Improving a minibinder for the phage transcriptional regulator AlpA

Target, AlpA from Ktedonobacter (possibly one domain of it): MSKLKRKVAVVESVFLTVKDVADLFQVDRSTVYNWMYYAGLPSMRVGRRSRRFERSQIEAWAKSREG
Binder, the 91-residue starting design: NLKEFLKEWRKLYREAKKLFEKYPENEEEVLKEMKKKAKKIIKKYIKHKELRDMFLKTLERAEGSAEEFLDIMKGMPDEVVRRLAELEANQ

Predicted structure:
Amino acid sequence: MSKLKRKVAVVESVFLTVKDVADLFQVDRSTVYNWMYYAGLPSMRVGRRSRRFERSQIEAWAKSREG
Amino acid sequence: NLKEFLKEWRKLYREAKKLFEKYPENEEEVLKEMKKKAKKIIKKYIKHKELRDMFLKTLERAEGSAEEFLDIMKGMPDEVVRRLAELEANQ
């Protein structure tokens, strides 16, 4: 039980890549970048070449856009 | 004119794709040149100062890789069209 709970919690708190977000919402990567730069999608940089997205922040952002 | 912007932008996008593929060891140098050309196109066709500055800033803040830059270029025309349409609707 504890191993399974940890795996589920890790999956829910796992930081997503641009590709992961694109796959999650069934959109092109270019749309994810448009959301970042023009629509306030929260992201963080990891080094110079990587972006990560926290799943809970992305879901909250998506809900706020449904208005 | 928006049609000319889209034509020049698509041409630059295709050029950038080819150069990144042909010169993978020179990615940073190619990126600098393609950003410079992209900024010139933005300055040439987008006259509204605040929108122009927003798109120029996006190009400056684009970091990392050829892949990221190409994806930003791929998405920018849709946003340009959307924002210009919003300006006309608010007049």

The site on the target combines two kinds of surface. Its helices offer the aromatic residues Y33, Y37 and Y38, with R29, S30, N34 and M36 around them. Its loops and strands add a strongly positive patch: R45, R48, R49 and R51. The binder meets this site with helices 2, 3 and 4 and with the loop joining helices 3 and 4. Each design below is compared with the incumbent, the best design so far, and replaces it only if it is predicted to bind better. All the structures and binding outcomes here are computed predictions; nothing has been measured.

The first design carries F55Y/E79L. The predicted change in binding is a decrease, so the incumbent stays. In the incumbent, F55 on helix 3 and E79 on helix 4 both pack against the target's Y38. The model gives no reliable placement for either new side chain. Y55 adds a polar group and L79 removes a charge, but the pair cannot show which matters.

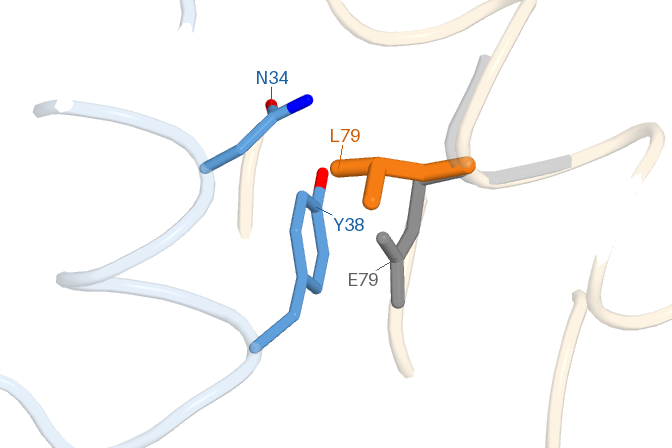
Binder mutation E79L near target N34 and Y38, with the old side chain in gray, the new one in orange and the target in blue, laid onto the earlier pose. Dashes in these pictures mark polar contacts in a single prediction; a bond that most other predictions lack is treated as absent in the text.

Next come E27L on helix 2 and R83G on helix 4. The E27L/R83G variant is predicted to lose affinity, and the incumbent stays. E27 forms a salt bridge with the target's R49, and the R83 side chain hydrogen-bonds to the backbone of Y38. Leucine has no charge to offer R49, and glycine has no side chain at all, so both contacts are probably lost. Their separate costs are unknown.

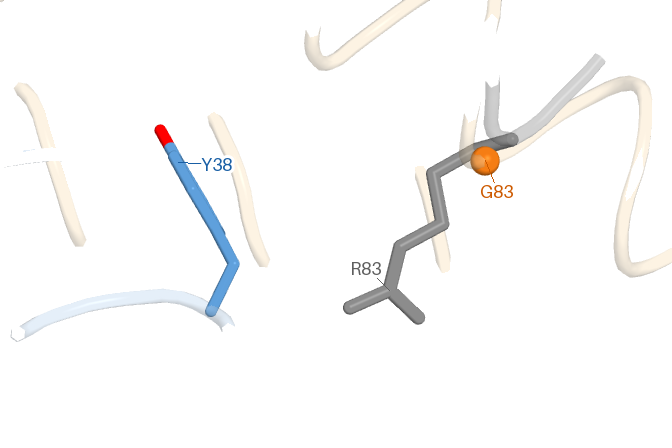
Binder mutation R83G beside target Y38, laid onto the earlier pose.

F55Y now appears alone. This design is likely looser than the incumbent, which stays. F55 packs on the target's Y38, and the new residue's position is not dependably modelled. Tyrosine keeps the ring but adds a hydroxyl, which may be poorly accommodated here. The mutation is therefore predicted to be costly by itself, while the share of E79L in the first design remains open.

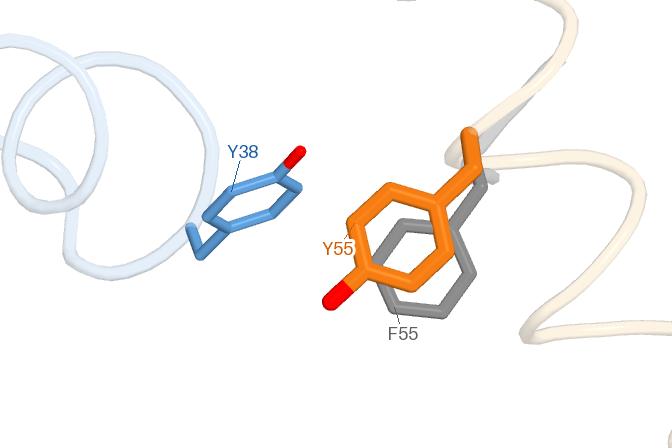
Binder mutation F55Y beside target Y38, laid onto the earlier pose.

K74R, on helix 4, is predicted to leave binding as it is, and the incumbent stays. K74 makes a salt bridge with the target's D28 and packs on S30. R74 keeps the salt bridge, loses the packing and lies close to the target's R29, a like charge. Keeping the positive charge probably preserves most of what this position contributes.

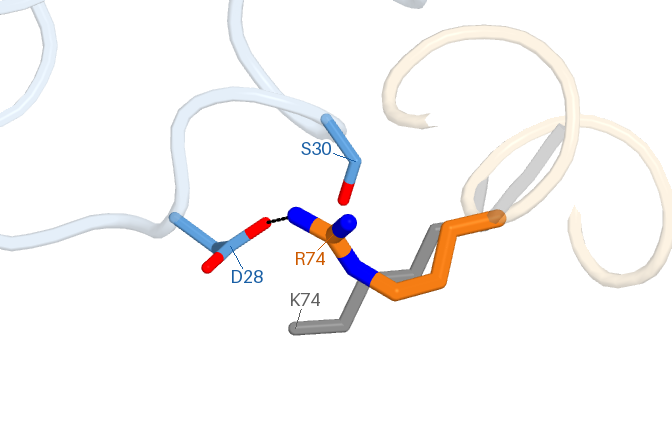
Binder mutation K74R near target D28 and S30.

The next design joins G64R in the loop to I72K on helix 4. Following G64R/I72K, the binder is expected to bind less tightly, and the incumbent stays. The backbone of G64 hydrogen-bonds to the target's R49, while I72 packs on Y33 and Y37. Neither replacement is placed reliably. Both add positive charge to a binder facing a positive target, a likely handicap, though the two effects cannot be separated.

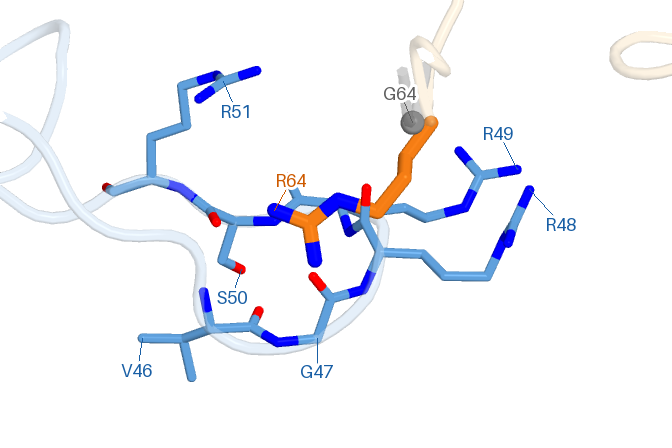
Binder mutation G64R near target residues V46 to R51, laid onto the earlier pose.

S65N in the loop is paired with I72L on helix 4. The binder bearing S65N/I72L performs like the incumbent in the prediction, and the incumbent stays. The N65 side chain gains a hydrogen bond to the backbone of the target's R49. L72 still packs on Y37 but no longer on Y33, and R83 loses its bond to the backbone of Y38. The gain and the losses may roughly cancel.

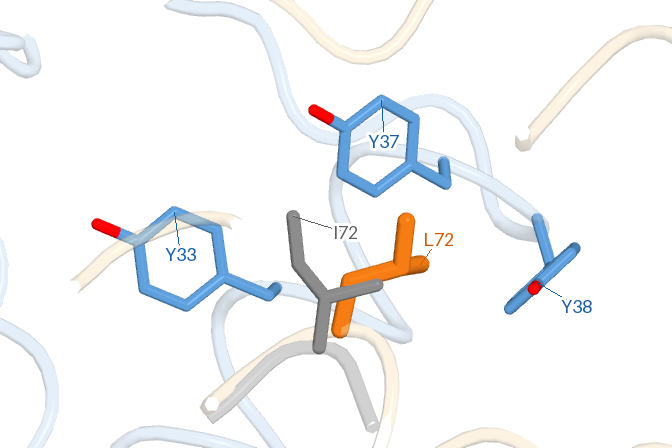
Binder mutation I72L near target Y33, Y37 and Y38.

E63N in the loop comes with D71A on helix 4. The predicted change in binding is a large increase, and this design becomes the incumbent. On paper it gives up two salt bridges, E63 with the target's R45 and D71 with R29. In return, A71 packs on S30 and Y33, and its backbone hydrogen-bonds to N34. Elsewhere, E27 now pairs with R48, E28 packs on R48 and E67 packs on Y33, while M54 and F55 leave Y38. The small, nonpolar alanine probably suits the ring of Y33, but the pair does not reveal how much each mutation contributes.

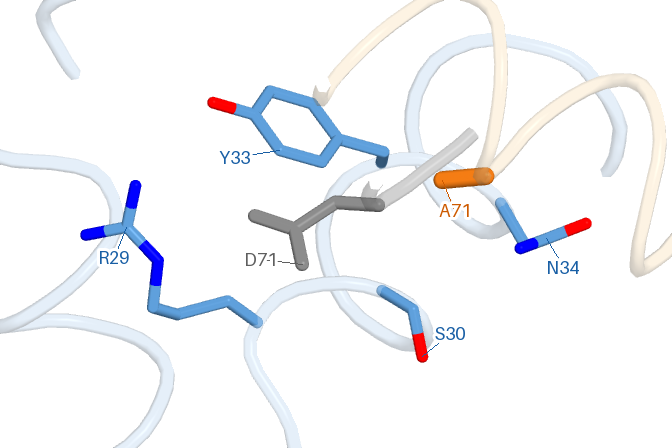
Binder mutation D71A near target R29, S30, Y33 and N34.

Two acidic residues on helix 4 change next, in E68Q/E79D. This variant is predicted to lose a great deal of affinity, and the incumbent stays. E68 does several jobs: it packs on the target's Y33 and Y37, hydrogen-bonds to Y37 and forms a salt bridge with R51. E79 packs on Y38. Glutamine is close to glutamate in size but neutral, so the salt bridge is probably lost. Aspartate keeps its charge on a shorter side chain, and its part in the result is unclear.

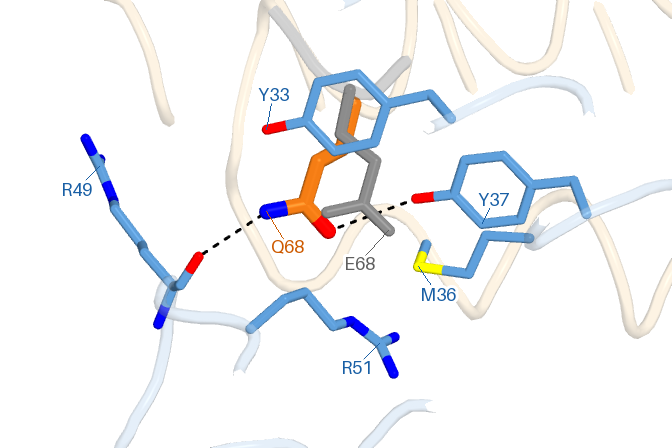
Binder mutation E68Q near target Y33, M36, Y37, R49 and R51.

E67Q and R83K, also on helix 4, are tried together. The design is likely much looser than the incumbent, which stays. E67 forms a salt bridge with the target's R29 and packs on Y33, whereas R83 now only grazes Y38. Q67 cannot supply the negative charge that R29 meets, a plausible source of the loss, though R83K is not ruled out.

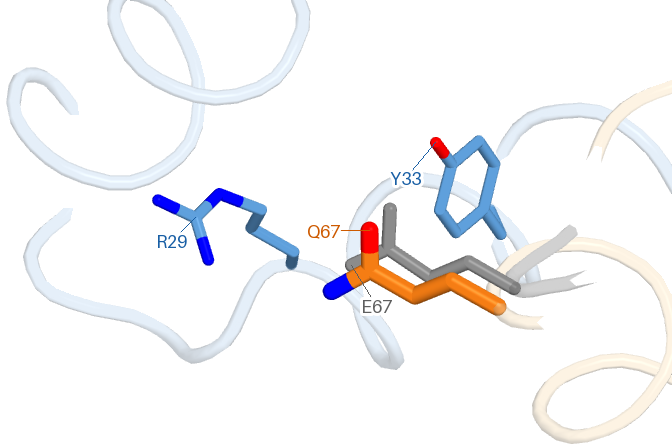
Binder mutation E67Q near target R29 and Y33.

E68F, alone, is predicted to weaken binding strongly, and the incumbent stays. Phenylalanine might seem a natural partner for the target's Y33 and Y37, but it has neither the charge that pairs with R51 nor a polar group to bond with Y37. Those losses probably outweigh any added aromatic contact.

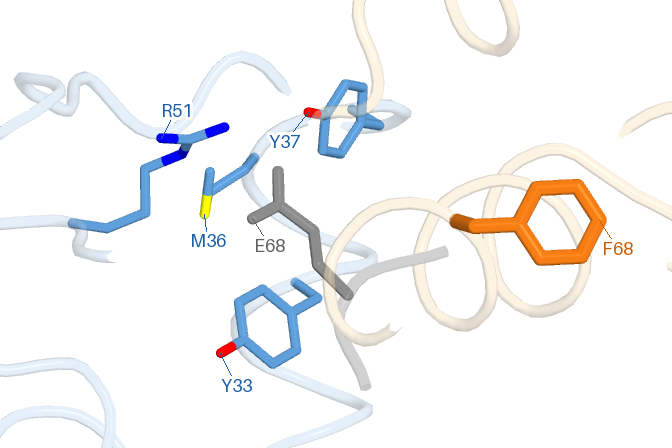
Binder mutation E68F near target Y33, M36, Y37 and R51, laid onto the earlier pose.

N63L in the loop is combined with G75Y on helix 4. Following N63L/G75Y, the binder is expected to bind far less tightly, and the incumbent stays. Both original residues make only slight contact, N63 with the target's R45 and R48, and G75 with N34 and Y38. Leucine brings a greasy side chain to a charged patch, and tyrosine brings bulk where there was none. Either could be at fault.

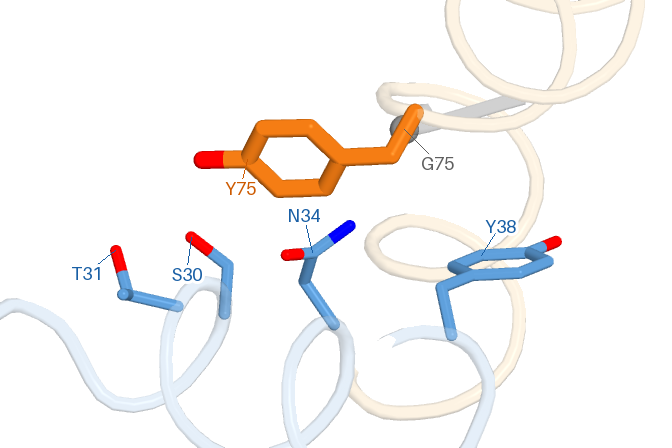
Binder mutation G75Y near target S30, T31, N34 and Y38.

I72V trims one carbon from a helix 4 side chain. The binder bearing I72V outperforms the incumbent in the prediction and replaces it. Residue 72 itself keeps both its contacts, packing on the target's Y37 and a backbone hydrogen bond to Y38. The changes lie elsewhere. E28 gains a salt bridge with R49, the backbone of R61 bonds to R45 and A62 packs on Y37, while E27, E28 and G64 give up contacts with R48. Perhaps the smaller side chain lets its neighbors settle better.

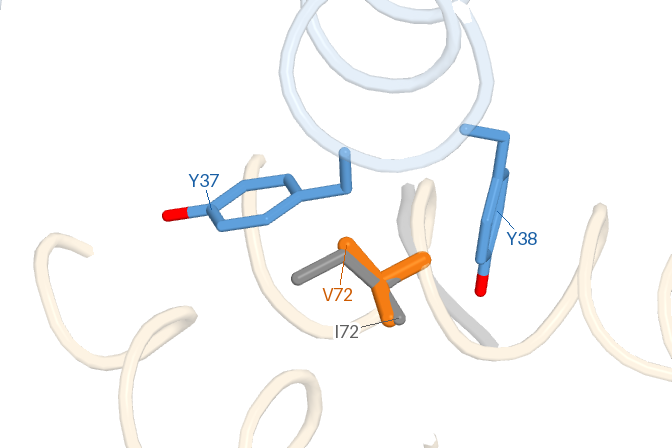
Binder mutation I72V near target Y37 and Y38.

E68D keeps the negative charge at position 68 but shortens the side chain. The predicted change in binding is a large decrease, and the incumbent stays. No trustworthy placement emerges for D68. Since charge is retained, the shorter reach toward the target's R51 and Y37 is the likely problem.

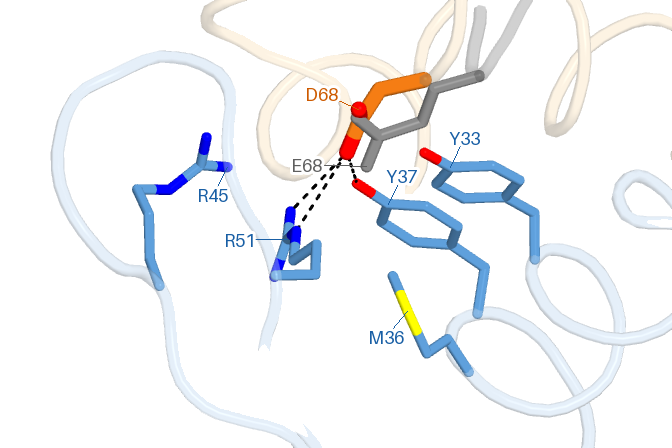
Binder mutation E68D near target Y33, M36, Y37, R45 and R51.

E28D makes the same kind of swap on helix 2. The E28D variant is predicted to gain affinity and becomes the incumbent. E28 has a salt bridge with the target's R49; D28 has salt bridges with both R48 and R49, and N63 now packs on R48. Here the shorter acid seems to fit the paired arginines well.

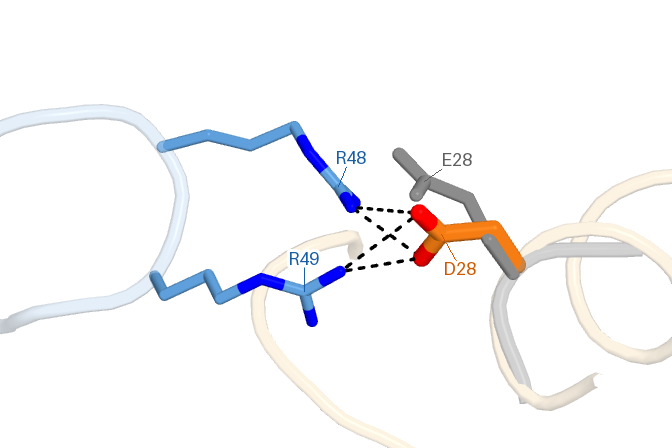
Binder mutation E28D near target R48 and R49.

E79Q, on helix 4, neutralizes a charge while nearly preserving size. The design is likely far looser than the incumbent, which stays. Q79 still packs on the target's Y38, so the local contact does not explain the result. N63 loses its packing on R48 and its hydrogen bond to R51, and R61 moves away from the like charge of R45. A negative charge at 79 may help against so positive a target, even without a direct partner.

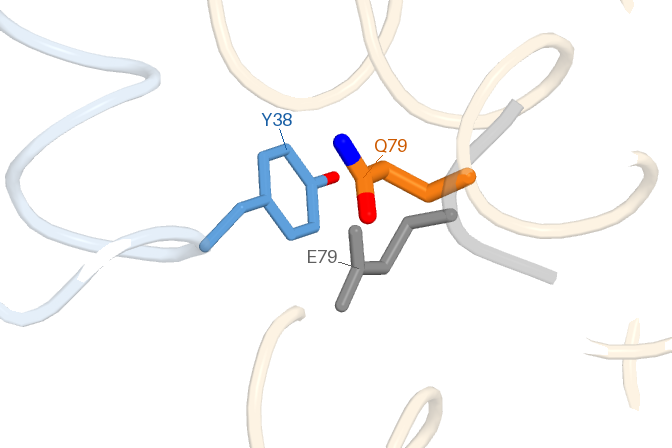
Binder mutation E79Q beside target Y38.

A62V enlarges a small loop residue. It is predicted to weaken binding strongly, and the incumbent stays. V62 still packs on the target's Y37, and E67 gains a hydrogen bond to Y33. But T58 no longer packs on Y37, and the backbone of R61 loses its bonds to Y37 and R45. The extra bulk probably disturbs a closely fitted turn.

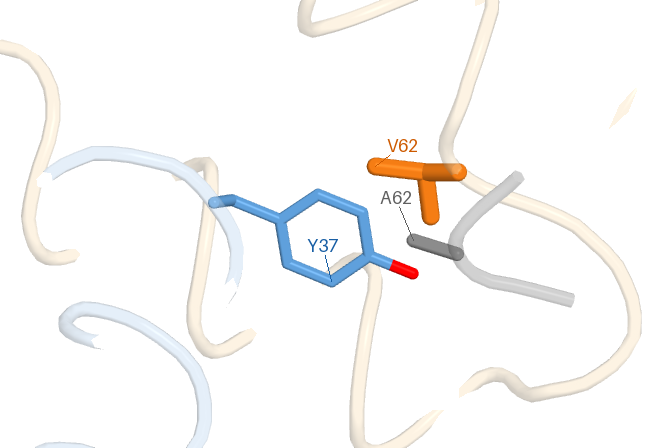
Binder mutation A62V beside target Y37.

G75F places a large ring on helix 4. Following G75F, the binder is expected to bind far less tightly, and the incumbent stays. F75 does gain packing on the target's S30, N34 and Y38, and E67 a hydrogen bond to Y33. Meanwhile the backbones of R61 and N63 lose their bonds to R45 and R48. The ring's size probably costs more than its new contacts return.

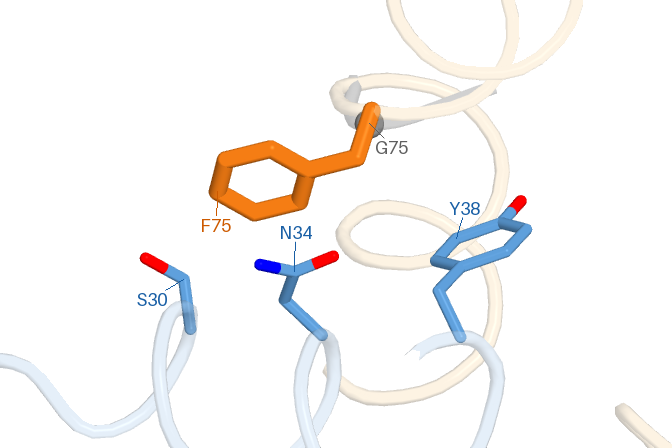
Binder mutation G75F near target S30, N34 and Y38.

G64S/S65D alters two neighboring loop residues. The binder bearing both performs like the incumbent in the prediction, and the incumbent stays. S64 keeps the backbone hydrogen bond to the target's R49 and adds packing on it, while residue 65 makes only marginal contact with Y33 before and after. Small changes seem tolerable here.

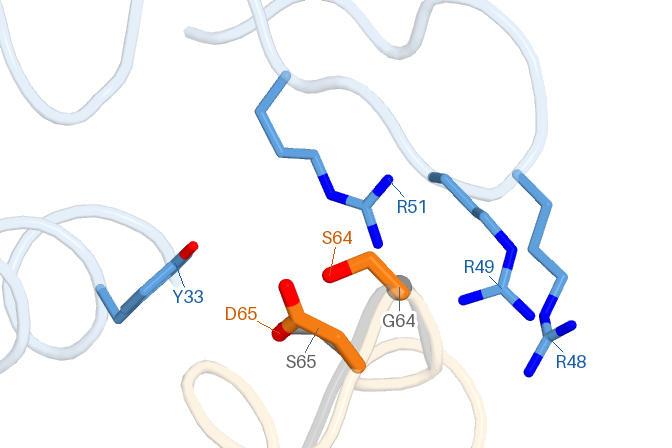
Binder mutations G64S and S65D near target Y33, R48, R49 and R51.

The best design overall is therefore the one that took E28D. It differs from the start by E28D, E63N, D71A and I72V, and is predicted to bind far better than the start.

Final binder: NLKEFLKEWRKLYREAKKLFEKYPENEDEVLKEMKKKAKKIIKKYIKHKELRDMFLKTLERANGSAEEFLAVMKGMPDEVVRRLAELEANQ

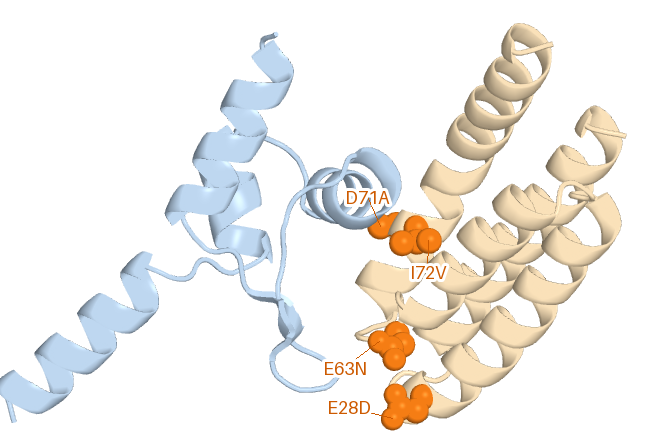
The whole final complex, with the target in pale blue, the binder in pale orange and the changed side chains as orange spheres.

What this target wants, according to the predictions, is well-placed negative charge around a compact, closely fitted core. Position 68 is the clearest case: glutamate meets R51, Y33 and Y37 at once, and neither phenylalanine nor the shorter aspartate replaces it. Glutamate is also favored at 79, where glutamine alone is costly, and probably at 67, opposite R29, though that was tested only alongside another mutation. On helix 2, aspartate at 28 suits R48 and R49, and an acid at 27 looks useful but was never tested alone.

Against the tyrosines, the predictions favor modest nonpolar side chains: valine at 72, packing on Y37, and alanine at 62. Alanine at 71 and asparagine at 63 arrived together, so their large gain belongs to the pair. Keep glycine at 75, where a large ring is costly despite new contacts. The loop at 64 and 65 accepts small polar changes, and 74 accepts either basic residue. Avoid adding bulk at the turn, neutralizing the acids that face the arginines, or counting contacts as if each were worth the same: the largest predicted gain came with the loss of two salt bridges.